The target is an HTH arsR-type domain-containing protein from Tepidibacillus, possibly a single domain of it.

Target sequence: MNEIEKQAEILKILGDKTRLTIFSLLKVRELCVCELTDLLDVSQPAISQHLRKLKLLNLVKERKVGQWVHYSIRKPNEDELLLKSIIDHLPDMTSMIMILDQGKSCNFSEAKK

Starting minibinder sequence: SLDEIVKAFIKLTMNNPGDYGDLMAKILRKYAGGSDDEEDDADIESQLNDDGQMPNPDAKDFVRAARRLLS

Modelled complex:
Amino acid sequence: MNEIEKQAEILKILGDKTRLTIFSLLKVRELCVCELTDLLDVSQPAISQHLRKLKLLNLVKERKVGQWVHYSIRKPNEDELLLKSIIDHLPDMTSMIMILDQGKSCNFSEAKK
Amino acid sequence: SLDEIVKAFIKLTMNNPGDYGDLMAKILRKYAGGSDDEEDDADIESQLNDDGQMPNPDAKDFVRAARRLLS
């Protein structure tokens, strides 16, 4: 796949408002599906489907800790200039994450699923 | 510049509900990649208004940025 095709695939996958919002939240820190559901007015199955699309294009990675799956942005390689620029220009979601951290974490019984 | 097209991409995506990814991928291939694909050209043309421009100003900005990427 040539460079333009790789860049086009990145834009195709990230070009959805909800999916790019999820990606922007993951820039702040690692999150579980339950945390994303709490932050967004989107069903848990829809969140999971967005995450699957991101994972299939290798934009995010999973980390399994006990019964919980945490998602984070995969660090771009040095030559992935478009992806690095996208990450640098994402909207700042820190305030939303700070509100979540005041009262919740993935230690609730429903977090794994 | 790369930053110019990225800013236009984020603006179009975050300001407008739904999924613009397929359209932006086609626009990038056409204008930055020099692709000549009849189906992509037809899909892009179906999004244009009567004067040959994108009606959505964010999409118009993205087309402009894609044209400048390799110029």
């Amino acid at each position: 796949m040539n460079e333009i095709e790789k860049q086009a695939e990145i834009l195709k996958i990230l070009g959805d408002k909800t999916r790019l919002t999820i990606f922007s939240l993951l820039k702040v820190r690692e999150l579980c599906v339950c945390e994303l559901t709490d932050l967004l007015d989107v069903s848990q199955p829809a969140i999971s489907q967005h995450l699957r699309k991101l994972k299939l294009l290798n934009l995010v990675k999973e980390r399994k800790v006990g019964q919980w799956v945490h998602y984070s942005i995969r660090k771009p390689n040095e030559d992935e200039l478009l992806l690095k620029s996208i990450i640098d220009h994402l909207p700042d979601m820190t305030s939303m994450i700070m509100i979540l951290d005041q009262g919740k974490s993935c230690n609730f019984s429903e977090a794994k699923k | 510049s790369l930053d110019e097209i990225v800013k236009a991409f984020i603006k179009l995506t975050m300001n407008n509900p739904g999924d613009y990814g397929d359209l932006m991928a086609k626009i990038l291939r056409k204008y930055a990649g020099g692709s000549d694909d009849e189906e992509d050209d037809a899909d892009i043309e179906s999004q244009l208004n009567d004067d040959g421009q994108m009606p959505n100003p964010d999409a118009k900005d993205f087309v402009r940025a894609a044209r400048r990427l390799l110029s």

All structures and statements about binding here come from computation rather than from experimental measurement.

## Step 1: Positions 7 and 17

Mutating the binder's Lys7 to His and Pro17 to Trp makes the modelled interaction weaker than in the starting design. Lys7, in helix 1, rests against target His89, and the loop residue Pro17 grazes target Lys17. Neither replacement keeps a steady contact. The shorter histidine may fail to reach His89, but the two effects cannot be separated. The starting design remains the running best.

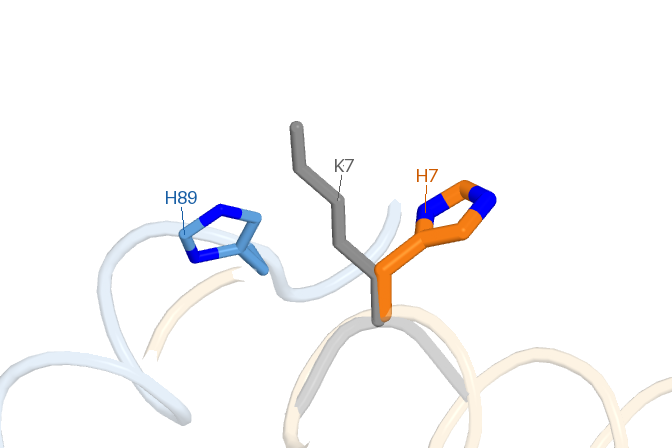
Lys7 to His beside target His89, with the old side chain in gray, the new one in orange and the target in blue. Throughout, dashed lines are the polar contacts of just the one model drawn; the text goes by what most predictions agree on, which may be fewer bonds.

## Step 2: Positions 9 and 33

With Phe9 to Arg and Gly33 to Thr, the modelled interaction becomes much weaker. Phe9 in helix 1 lies against a largely nonpolar patch formed by target Leu11, Leu14, Gly15, Leu20 and Ile86. Arginine keeps only Leu11, adding a hydrogen bond to its backbone, and binder Tyr20 and Gly21 lose their backbone hydrogen bonds to target Gly15. Thr33, in a loop, meets target Ile4 more fully than glycine does. Placing a charge on the nonpolar patch is the likelier cause, although it is not tested alone. Both mutations are discarded.

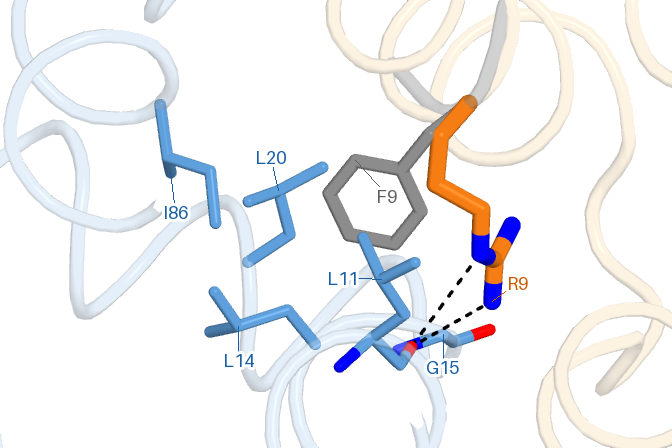
Phe9 to Arg, with target Leu11, Leu14, Gly15, Leu20 and Ile86.

## Step 3: Positions 37 and 51

Asp37 to Ser, in a binder loop, and Asp51 to Met, in helix 3, together strengthen the modelled interaction. Neither position has a steady target contact before or after. Elsewhere, binder Ile10 gains target Leu20 and Ile86, and binder Met24 gains target Leu11, while binder Leu2, Val6 and Phe9 lose target Leu81, His89 and Ile86, respectively. Removing two negative charges may alter how the binder folds or sits, but the contacts give no direct explanation. Both mutations enter the running best.

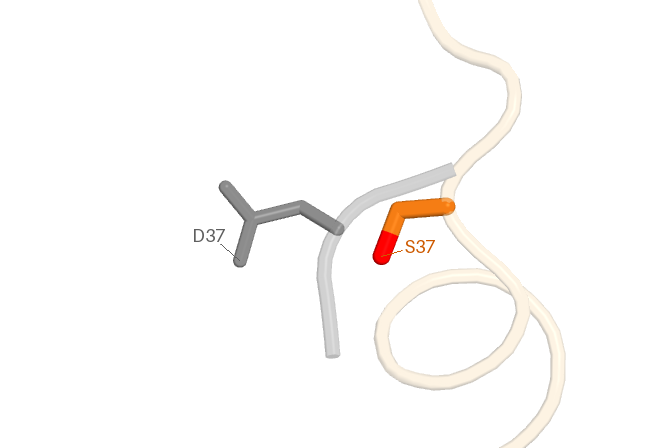
Asp37 to Ser, with no target residue near enough to be drawn.

## Step 4: Positions 10 and 19

After Ile10 to Val and Asp19 to Glu, the modelled interaction is about the same. Valine, one carbon smaller, keeps helix 1 in contact with target His89 and Leu90 but gives up Leu20 and Ile86. In the following loop, Glu19 leaves a negative charge near target Asp16, as aspartate does. Binder Asp22 also loses its salt bridge to target Lys12. These conservative mutations appear tolerated as a pair, but are not kept.

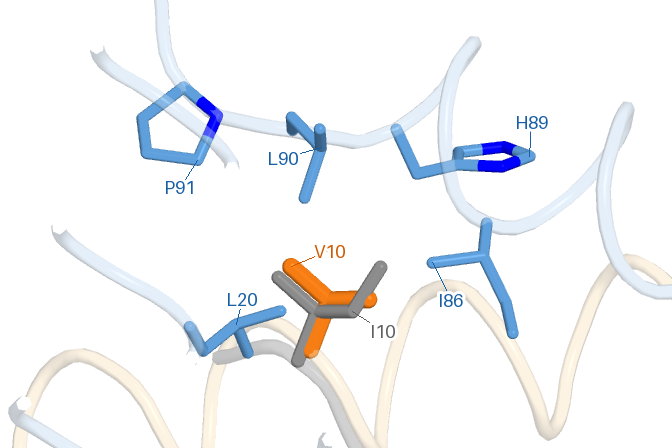
Ile10 to Val, with target Leu20, Ile86, His89, Leu90 and Pro91.

## Step 5: Position 28

The modelled interaction gets stronger with Leu28 to Tyr. Leucine, in binder helix 2, touches target Gln7, Ala8 and Leu11. Tyrosine retains all three and also reaches Ile4 and Leu82, so one side chain now spans two stretches of the target that are distant in sequence. The larger aromatic ring probably covers nonpolar surface that leucine leaves open. Tyr28 joins Ser37 and Met51 in the running best.

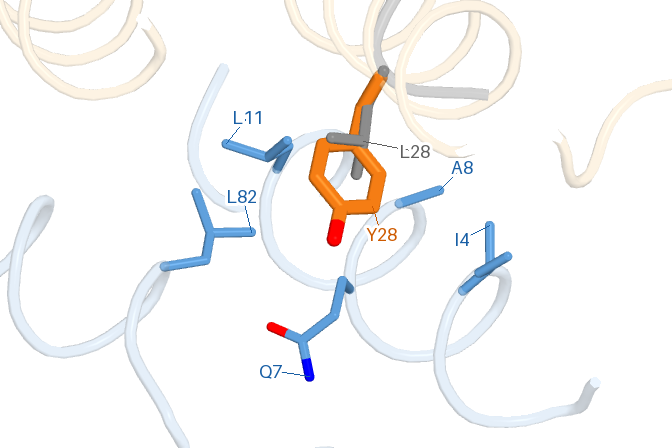
Leu28 to Tyr, with target Ile4, Gln7, Ala8, Leu11 and Leu82.

## Step 6: Position 10

Ile10 to Pro weakens the modelled interaction sharply. In the running best, Ile10 nestles against target Leu20, Ile86 and His89, whereas the proline variant cannot be placed reliably on the target. Proline lacks the backbone amide hydrogen that a helix needs at an internal position. Since the design with valine here holds up, distortion of helix 1 is a more plausible cause than reduced size alone. Isoleucine stays.

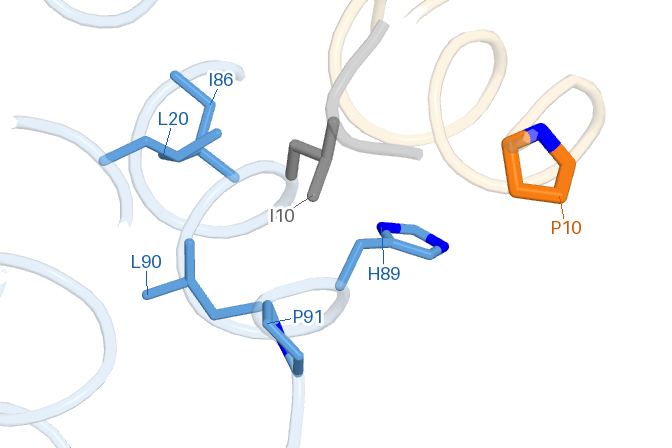
Ile10 to Pro laid onto the earlier design's pose, with target Leu20, Ile86, His89, Leu90 and Pro91.

## Step 7: Position 5

Changing Ile5 to Leu leaves the modelled interaction far weaker. Neither side chain at this helix 1 position makes steady contact with the target. Three contacts disappear elsewhere: binder Ile10 with target Ile86, binder Met24 with target Leu11, and binder Tyr28 with target Leu82. Binder Leu2 and Val6 regain target Leu81 and His89, and binder Gly18 forms a backbone hydrogen bond with target Lys17. The differently branched side chain may shift the binder's helices, though the contacts do not establish why the penalty is so large. The mutation is dropped.

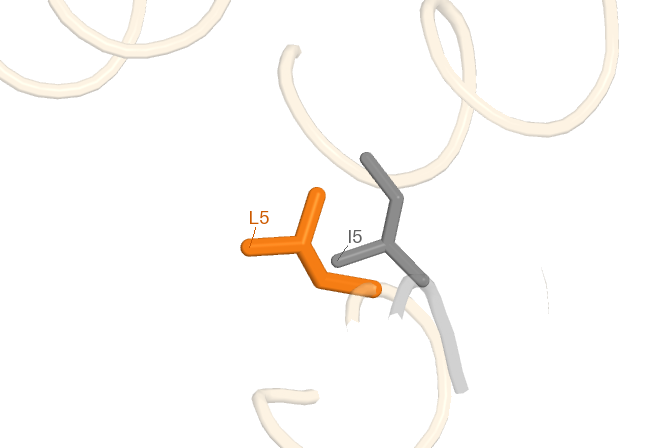
Ile5 to Leu, with no target residue within drawing range.

## Step 8: Positions 20 and 57

Combining Tyr20 to Pro with Pro57 to Glu produces a much weaker modelled interaction. Tyr20, in the loop before helix 2, forms a backbone hydrogen bond with target Gly15, which proline only brushes. Position 57, in helix 4, has no steady target contact in either form. Binder Ile10, Met14 and Met24 also lose target Ile86, Thr21 and Leu11, respectively. The loop mutation is the more obvious suspect, but this pair cannot assign the cause. Neither is retained.

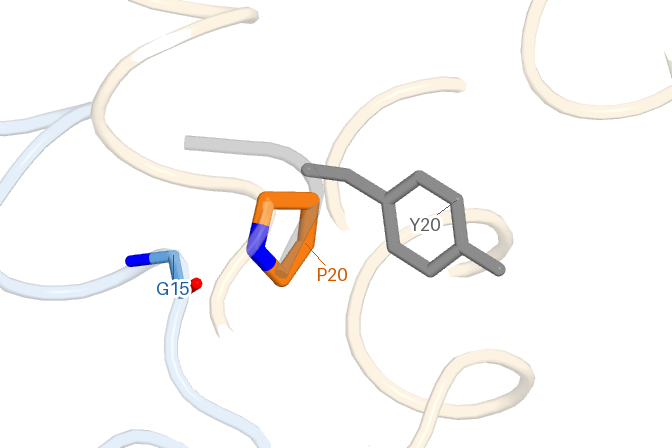
Tyr20 to Pro beside target Gly15.

## Step 9: Position 13

Thr13 to Val has little effect on the modelled interaction. Threonine in helix 1 sits against target Gly15, Asp16 and Leu20, and valine keeps these neighbours while adding Lys17. The two side chains have nearly the same shape, which suggests that fit matters more here than the hydroxyl group. The running best keeps threonine.

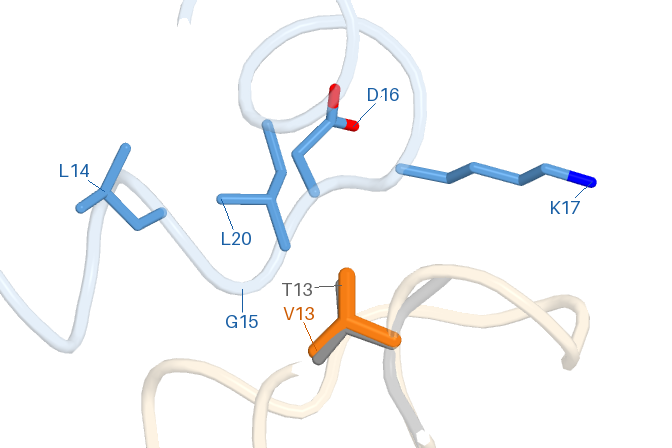
Thr13 to Val, with target Leu14, Gly15, Asp16, Lys17 and Leu20.

## Step 10: Positions 57 and 59

The modelled interaction is essentially unchanged by Pro57 to Glu and Ala59 to Lys. Both positions lie in binder helix 4, and neither engages the target before or after, which probably explains their tolerance of charge. The result also points away from Glu57 as the cause of the loss in step 8. Neither mutation is carried forward.

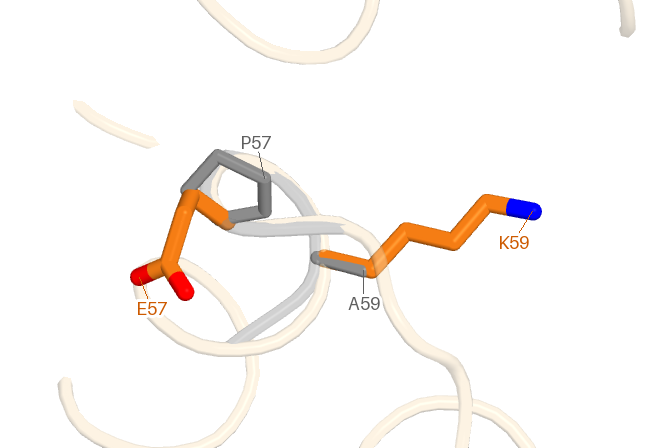
Pro57 to Glu and Ala59 to Lys, with no target residue close enough to appear.

## Step 11: Position 20

Tyr20 to Pro on its own makes the modelled interaction far weaker, so this mutation is enough to account for step 8. The backbone hydrogen bond from position 20 to target Gly15 again disappears, although binder Gly21 now makes one. Binder Ile10, Met24 and Tyr28 lose the same contacts as in step 7. Removing the aromatic ring or constraining the loop may change how the flanking helices meet the target. Tyr20 is retained.

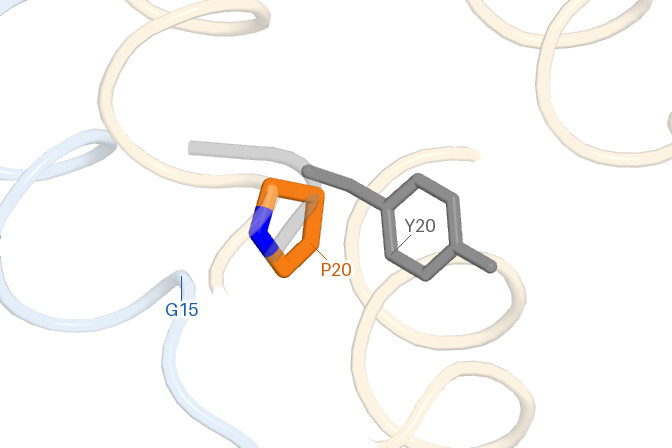
The single mutation Tyr20 to Pro, with target Gly15.

## Step 12: Positions 3 and 7

Asp3 to Ser and Lys7 to Ser leave the modelled interaction about level. Asp3, early in helix 1, hydrogen bonds to target Ser85 and leans on His89, whereas Ser3 hydrogen bonds to His89. Ser7 still touches His89, so a long side chain is evidently unnecessary for that contact, and length alone is unlikely to explain step 1. Binder Val6 loses target Ser85. This edge of the interface seems to accept small polar residues, but the pair is not adopted.

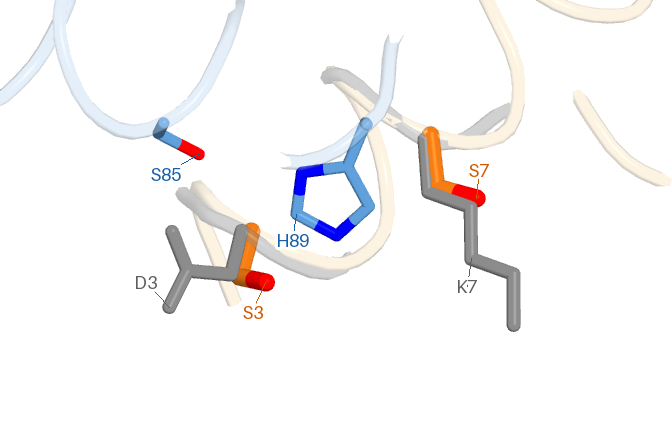
Asp3 to Ser and Lys7 to Ser, with target Ser85 and His89.

## Step 13: Positions 2 and 3

No clear change in the modelled interaction follows Leu2 to Thr and Asp3 to Phe. Thr2 only skims target Leu82, which leucine contacts more fully. Phe3 stays against target His89 but cannot make aspartate's side-chain hydrogen bond to Ser85. Binder Arg29 gains a salt bridge with target Glu9. Together with step 12, this suggests that the Ser85 hydrogen bond is dispensable. The running best is unchanged.

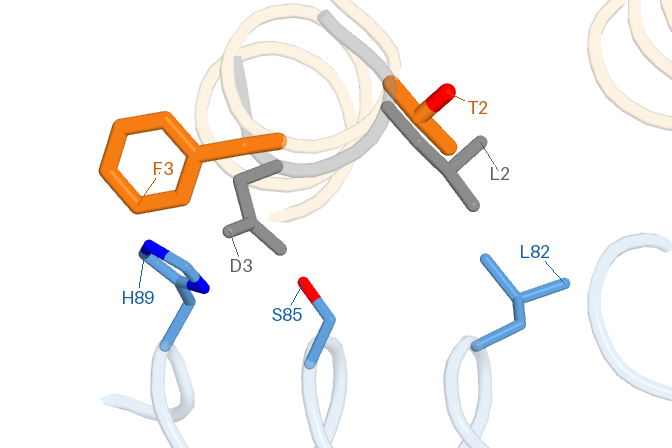
Leu2 to Thr and Asp3 to Phe, with target Leu82, Ser85 and His89.

## Step 14: Positions 19 and 25

With Asp19 to Gln and Ala25 to Tyr, the modelled interaction stays much as it is. Gln19 removes the like charge near target Asp16 and makes only glancing contact with it and Gly15. Tyr25, in helix 2, keeps alanine's contacts with target Ala8 and Lys12, reaches Glu9 and hydrogen bonds to Glu5. Binder Tyr20 loses its backbone hydrogen bond to target Gly15. The gains and losses may offset each other, and both mutations are set aside.

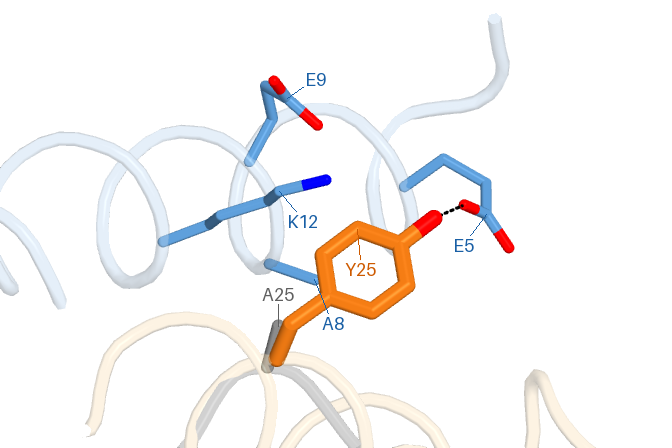
Ala25 to Tyr, with target Glu5, Ala8, Glu9 and Lys12.

## Step 15: Positions 19 and 22

Asp19 to Arg with Asp22 to Leu neither strengthens nor weakens the modelled interaction appreciably. The binder's new arginine forms a salt bridge with target Asp16 but also approaches the target's own Arg19, trading one like-charge pairing for another. Leu22, in helix 2, gives up aspartate's salt bridge with target Lys12. The backbone hydrogen bond between binder Tyr20 and target Gly15 is again lost without a net penalty. Neither mutation is kept.

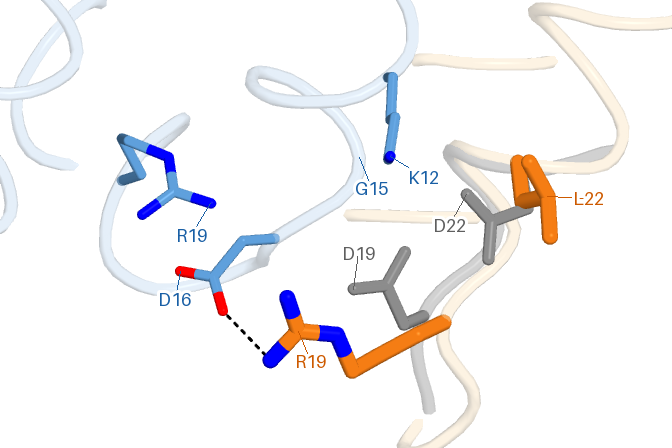
Asp19 to Arg and Asp22 to Leu, with target Lys12, Gly15, Asp16 and Arg19.

## Step 16: Positions 19 and 20

A far weaker modelled interaction results from Asp19 to His and Tyr20 to Asn. His19 rests against target Asp16, and Asn20 preserves the backbone hydrogen bond to target Gly15. Nevertheless, binder Ile10, Met24 and Tyr28 lose the same contacts as in steps 7 and 11. Because designs with three other replacements at position 19 hold up, loss of tyrosine is the likelier cause, though it is not isolated here. Its side chain may support the binder's own structure. Both mutations are rejected.

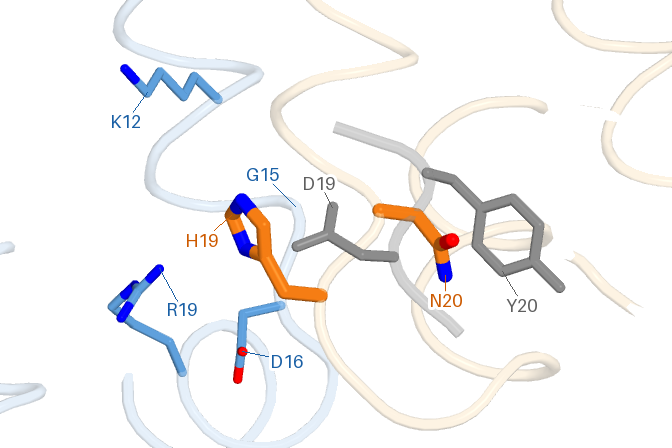
Asp19 to His and Tyr20 to Asn, with target Lys12, Gly15, Asp16 and Arg19.

## Final design and target preferences

The best design overall comes from step 5 and carries Leu28 to Tyr, Asp37 to Ser and Asp51 to Met. Its interface is confidently predicted, and its modelled interaction is stronger than that of the starting design.

Final sequence: SLDEIVKAFIKLTMNNPGDYGDLMAKIYRKYAGGSDSEEDDADIESQLNDMGQMPNPDAKDFVRAARRLLS

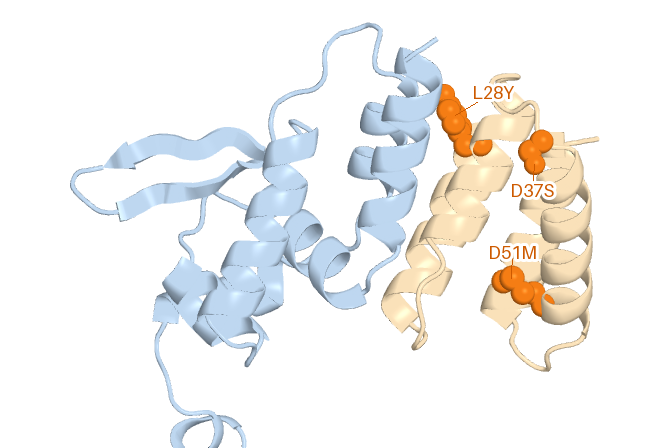
The final complex, with the target in pale blue, the binder in pale orange and side chains that differ from the start as orange spheres.

The predictions favor broad nonpolar coverage of the target by binder helices 1 and 2. This means an aromatic residue at position 9 against target Leu11, Leu14 and Gly15, a branched nonpolar residue at position 10 near target Leu20, Ile86 and His89, and tyrosine at position 28 spanning target Ile4, Leu11 and Leu82. Binder Val6, Met14 and Met24 extend that surface, and position 13 accepts threonine or valine. Positions 2, 3, 19, 22 and 25 appear permissive, and the pairs that add salt bridges or hydrogen bonds there bring no predicted gain.

The predictions also favor keeping Ile5 and Tyr20, and carrying Ser37 with Met51, all of which probably act indirectly. They argue against proline at positions 10 and 20 and, less conclusively, against arginine at position 9, asparagine at position 20 and the pairing of His7 with Trp17.